# Side-chain substitutions in an antibody against citrate lyase acyl carrier protein

A loop lysine near the N terminus distinguished the site studied on the citrate lyase acyl carrier protein of Cetobacterium, placing a positive charge beside strands bearing aliphatic and aromatic side chains. All structures and binding outcomes described here were computed, not measured in an assay.

Target sequence: MEIKVKAVAGTLESSDIYIILEPNTNGIELEMESVVMGQYGEDVKRVILESLEELGVTSAKIFVNDKGAIEPVIKSRIQTVVTRAAQQKFTWK

Starting antibody Fv: VH: QVQLVQSGAEVKKPGASVKVSCKAFGYNFADYQIHWVRQAPGQGLEWVGWILGGGRLTNYAQKFQGRVTMTRDTSISTAYMELSRLRSDDTAVYYCAREDYETNAFDIWGQGTMVTVSS VL: DIQMTQSPSSVSASVGDRVTIACRASESIYTSLNWYQQRPGKAPQLLIYAASNLQSGVPSRFSGSGSGTDFTLTINSLQPEDFATYYCQQNKQFKETFGGGTKLEIK

Binder residues are marked HC (heavy chain) or LC (light chain), and unmarked residues belong to the target; numbering is sequential along each chain. In the starting model, the lysine, K6, formed salt bridges with HC E99 and LC E96, while HC W50 and LC F94 lay against I20 and F63. Each design was built on and compared with the baseline, the best design so far.

## HC L57M and LC K92L

The first design combined HC L57M with LC K92L, and predicted binding worsened. HC L57 had rested against E31, E33 and F63, and LC K92 against P23. The variant could not be placed reliably, and neither substitution could be singled out as the cause.

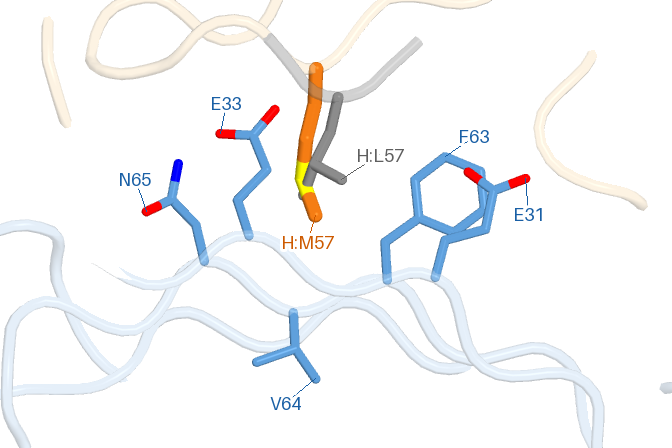
HC L57M near E31, E33, F63, V64 and N65, with the old side chain gray, the new one orange and target residues blue. Each close-up shows one of several predicted models, with close polar atoms joined by dashes; the text goes by what most predictions agree on, which may be fewer bonds.

## LC Y30N

LC Y30N, applied to the starting antibody, yielded a binder predicted to be roughly equivalent. The CDR-L1 tyrosine had packed against K4, which asparagine only grazed, and LC F94 lost contact with F63. The ring therefore seemed dispensable, although this substitution, like any neutral one, was not retained.

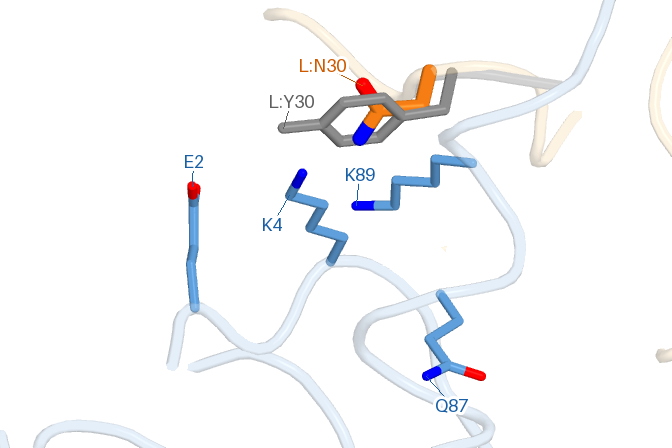
LC Y30N with target residues E2, K4, Q87 and K89.

## HC A30W

With HC A30W, the modelled complex was about as stable as before. Tryptophan settled against L12, a loop residue that alanine had scarcely reached, but the added hydrophobic contact brought no evident benefit.

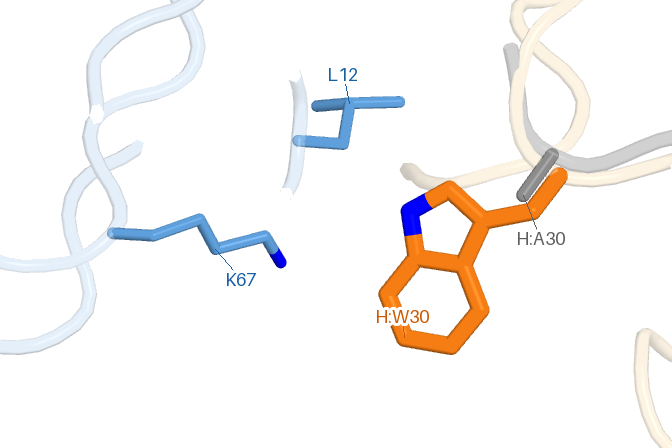
HC A30W beside target L12 and K67.

## LC Y30R

LC Y30R appeared to impair predicted binding. Replacing the tyrosine against K4 with a positive side chain might have caused repulsion, but no dependable structure emerged to support that inference.

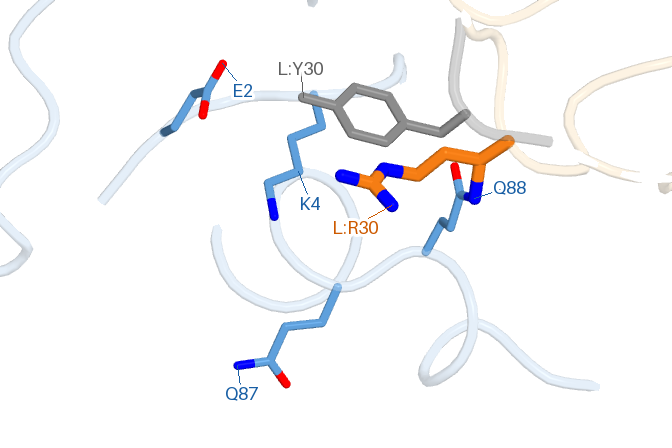
LC Y30R with target E2, K4, Q87 and Q88.

## HC G54R

For HC G54R, the computed consequence was weaker binding. This CDR-H2 glycine had lightly touched L12, N65 and K67. The variant's placement was uncertain, although a long cationic side chain might have fitted poorly so near the target's loops.

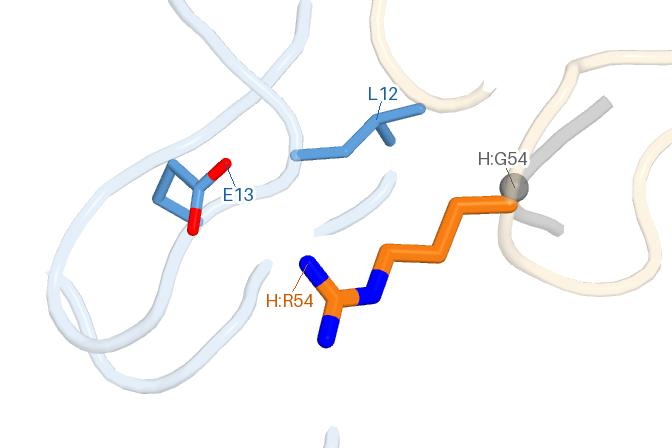
HC G54R near target L12 and E13.

## HC E99R

HC E99R yielded what was predicted to be a looser binder. The substitution replaced the CDR-H3 carboxylate paired with K6 by a positive group. Loss of that salt bridge was the likely cause, though the new contacts could not be established.

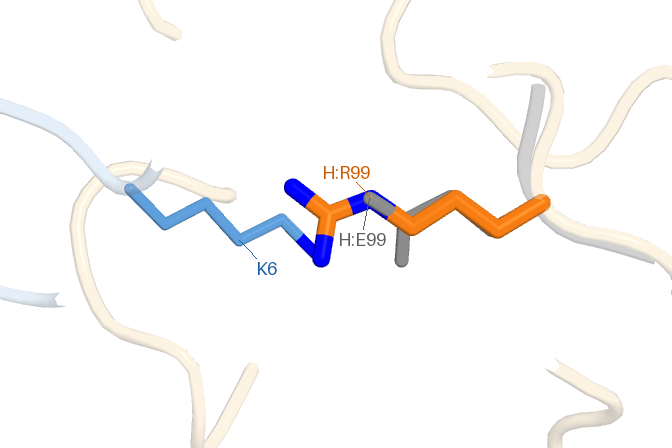
HC E99R and target K6, with the variant superimposed on the earlier design's pose.

## LC Y30E

Once the binder acquired LC Y30E, the complex was predicted to be less stable. Glutamate could in principle have paired with K4, the tyrosine's former partner, but no reliable pose was obtained. Because arginine also did worse while asparagine was tolerated, charge of either sign seemed unwelcome here.

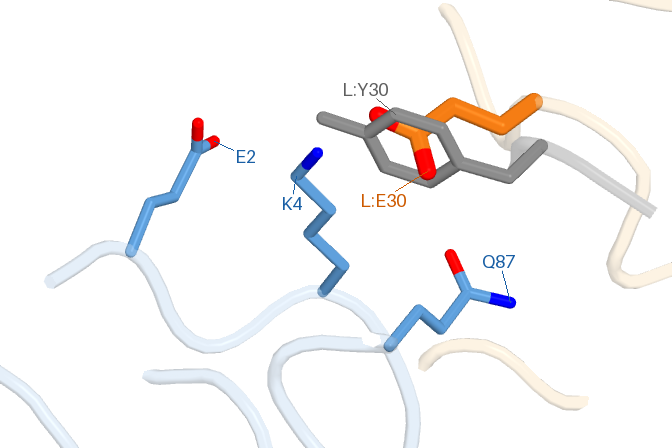
LC Y30E near target E2, K4 and Q87.

## HC L57V

HC L57V appeared to leave predicted binding about unchanged. Leucine had contacted E31, E33 and F63, with a backbone hydrogen bond to E33; valine merely brushed I20, and HC W50 parted from F63. The contacts did not explain why these losses were tolerated.

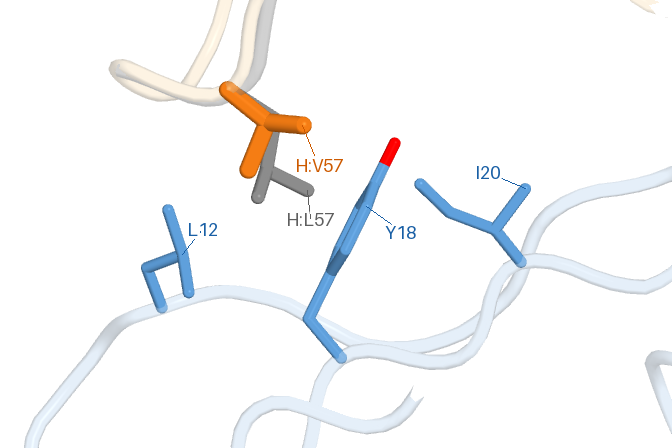
HC L57V near target L12, Y18 and I20, with the old binder superimposed on the new pose.

## LC T31S

In the case of LC T31S, computed binding held. Threonine had made marginal contact with Q87, and serine had no persistent partner, suggesting that the lost methyl group had contributed little.

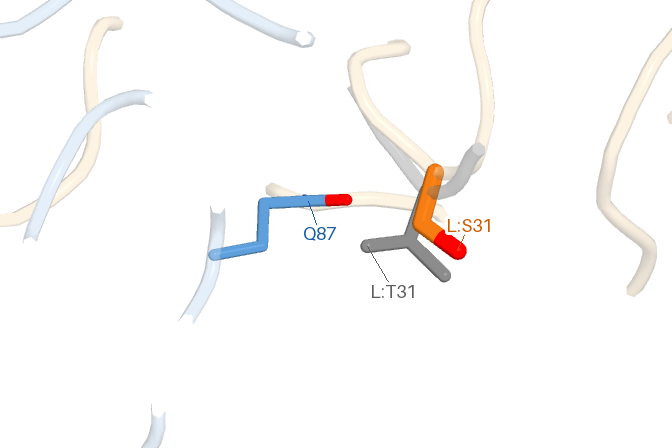
LC T31S beside target Q87.

## HC R56S and LC L33V

HC R56S and LC L33V together yielded a binder predicted to be on a par with the baseline. Serine kept arginine's backbone hydrogen bond to E33, an interaction that need not depend on side-chain identity. Neither LC L33 nor its replacement consistently touched the target.

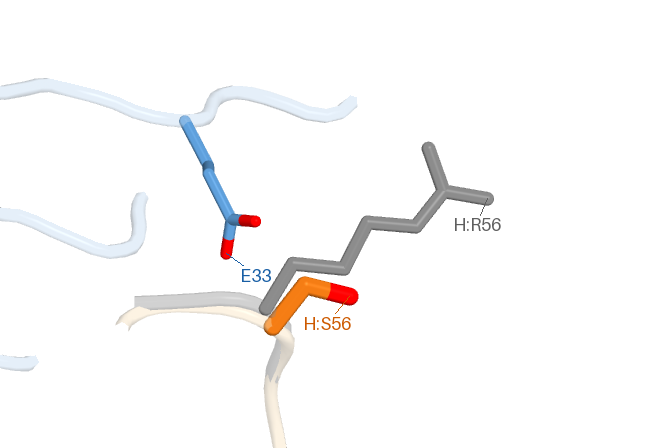
HC R56S beside target E33.

## HC D31N and LC N91S

With HC D31N and LC N91S, the complex was predicted to be far more stable, and this design became the baseline. HC N31 kept the backbone hydrogen bond to Y18. LC S91 grazed V5 as well as K6, which asparagine had also skimmed, while LC F94 lost contact with F63. These modest changes did not explain so large a gain. Removing a negative charge or shortening a side chain near K6 might have helped, but neither substitution was tested alone.

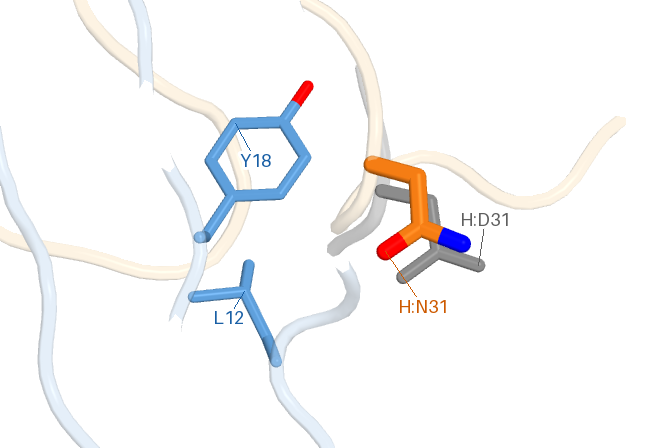
HC D31N with target L12 and Y18.

## HC L57T

HC L57T appeared to weaken modelled binding. In the new baseline, leucine lay against F63, V64 and N65; threonine retained only F63 among these and hydrogen-bonded to E33. Since the similarly sized valine had been tolerated, albeit on the earlier baseline, polarity seemed a likelier cause than size.

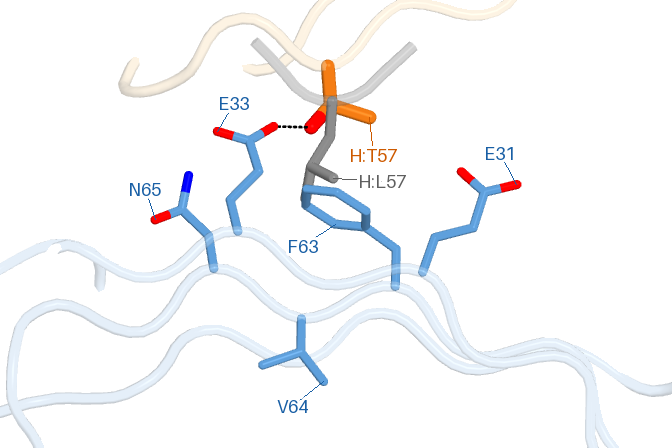
HC L57T among target E31, E33, F63, V64 and N65.

## HC G54I

The next substitution examined was HC G54I, and predicted binding declined. Isoleucine packed against L12, which glycine had only skimmed, and LC K92 reached V5. However, HC L52 lost L12, and HC N31 lost its backbone bond to Y18. Together with the arginine result, this suggested that bulk here disturbed neighbouring contacts.

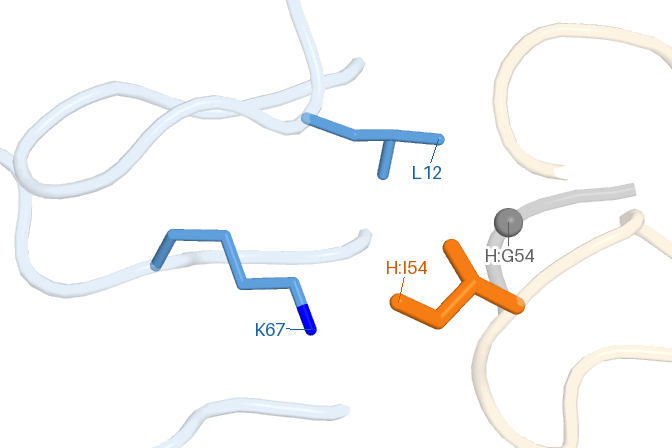
HC G54I near target L12 and K67.

## HC R56T

HC R56T yielded a binder with about the baseline's predicted affinity. Arginine's salt bridge to E33, present in this baseline, gave way to a hydrogen bond, while the backbone bond persisted. As with serine, the backbone interaction seemed to matter more than the charge.

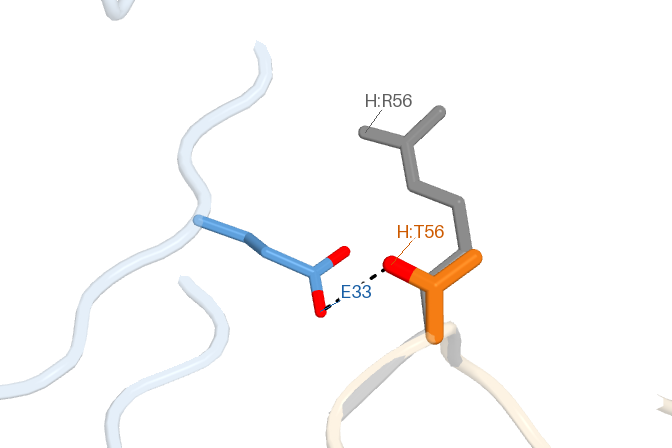
HC R56T beside target E33.

## HC N104L

When the binder acquired HC N104L, the modelled complex became more stable, and the substitution was carried forward. Both residues packed against K6, but leucine plausibly better suited the lysine's hydrocarbon stem. Changes elsewhere may also have contributed: HC L52 reached N65, HC G54 formed a backbone hydrogen bond to K67, and HC N31 exchanged its backbone bond to Y18 for a hydrogen bond to E13.

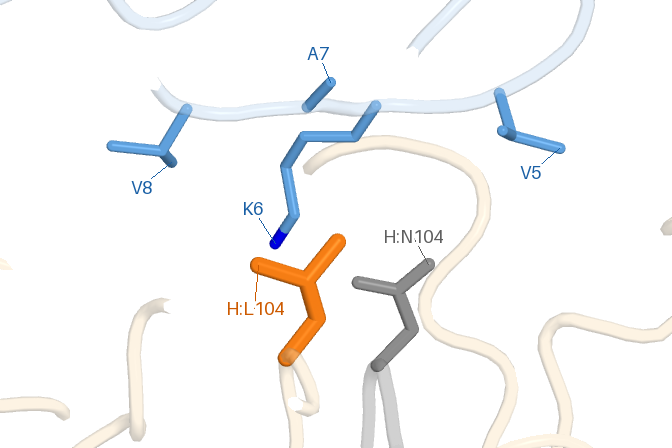
HC N104L with target V5, K6, A7 and V8.

## HC Y101N

HC Y101N appeared to improve predicted binding and entered the baseline. Tyrosine had rested on V8; asparagine kept that contact while also packing against and hydrogen-bonding to Y18. HC Q33 gained a hydrogen bond to Y18, HC N59 met F63 and HC L104 reached V8, although HC N28 lost a hydrogen bond to E13. The smaller side chain may have let the binder sit closer to the strands.

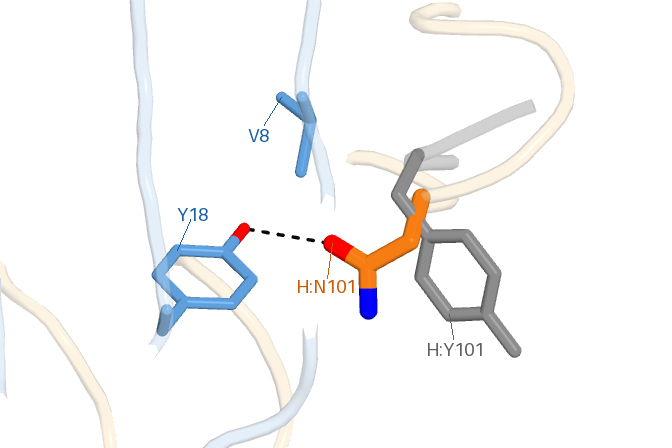
HC Y101N with target V8 and Y18.

## HC R56T and LC Y30R

For HC R56T combined with LC Y30R, the predicted consequence was far weaker binding. Threonine again kept the backbone bond and added a hydrogen bond to E33. LC R30 preserved tyrosine's contacts with K4 and V5 and hydrogen-bonded to Q87, but brought like charge close to K4. HC L52 also lost L12, and HC N101 lost V8. The earlier single substitutions pointed to LC Y30R as the likelier cause, although their baselines differed.

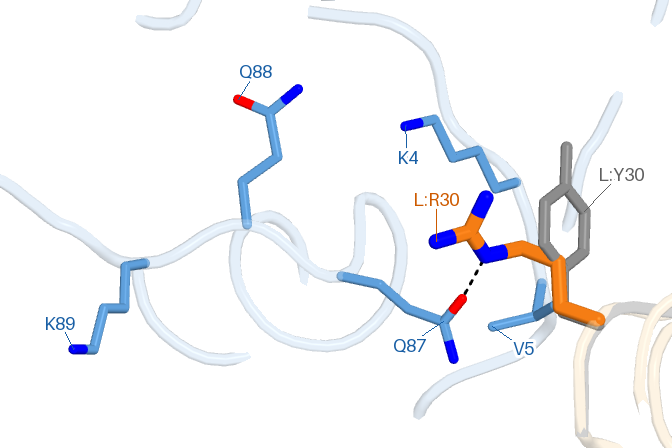
LC Y30R among target K4, V5, Q87, Q88 and K89.

## HC E99K

HC E99K yielded a far looser binder in the prediction. The salt bridge to K6 was replaced by adjacent positive charges, HC L104 lost K6, and HC L57 lost V64. A new backbone hydrogen bond from LC Q93 to K6 and contact between LC F94 and K61 did not compensate. As with arginine, charge reversal was the probable cause.

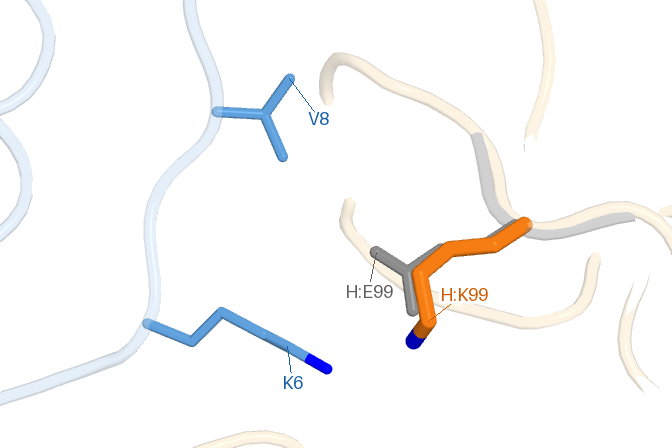
HC E99K near target K6 and V8.

## The resulting design and the target's preferences

The best design carried HC D31N, HC Y101N, HC N104L and LC N91S. It was predicted to bind far better than the starting antibody, and its interface was modelled with confidence.

Final sequence: VH: QVQLVQSGAEVKKPGASVKVSCKAFGYNFANYQIHWVRQAPGQGLEWVGWILGGGRLTNYAQKFQGRVTMTRDTSISTAYMELSRLRSDDTAVYYCAREDNETLAFDIWGQGTMVTVSS VL: DIQMTQSPSSVSASVGDRVTIACRASESIYTSLNWYQQRPGKAPQLLIYAASNLQSGVPSRFSGSGSGTDFTLTINSLQPEDFATYYCQQSKQFKETFGGGTKLEIK

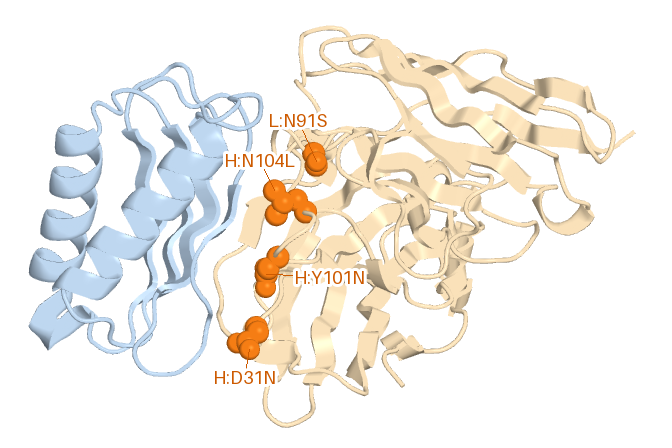
The final complex, with the target pale blue, the binder pale orange and side chains differing from the start as orange spheres.

The predictions favored a binder that met both the charge and the stem of K6, with carboxylates at HC E99 and LC E96 and nonpolar packing from HC L104 and LC F94. On the strands, they favored a compact polar residue, HC N101, beside V8 and Y18, and a branched hydrophobic one at HC L57. HC W50 and LC F94 covered I20 and F63 with aromatic rings, though these residues and LC E96 were never varied. HC N31 and LC S91 were favored as a pair, while HC R56 tolerated small polar replacements that kept the backbone bond to E33.

The predictions disfavored positive charge in place of HC E99, either charge in place of LC Y30, bulk at HC G54 and threonine at HC L57. Added contacts alone did not ensure better predicted binding, particularly when established ones were lost in exchange.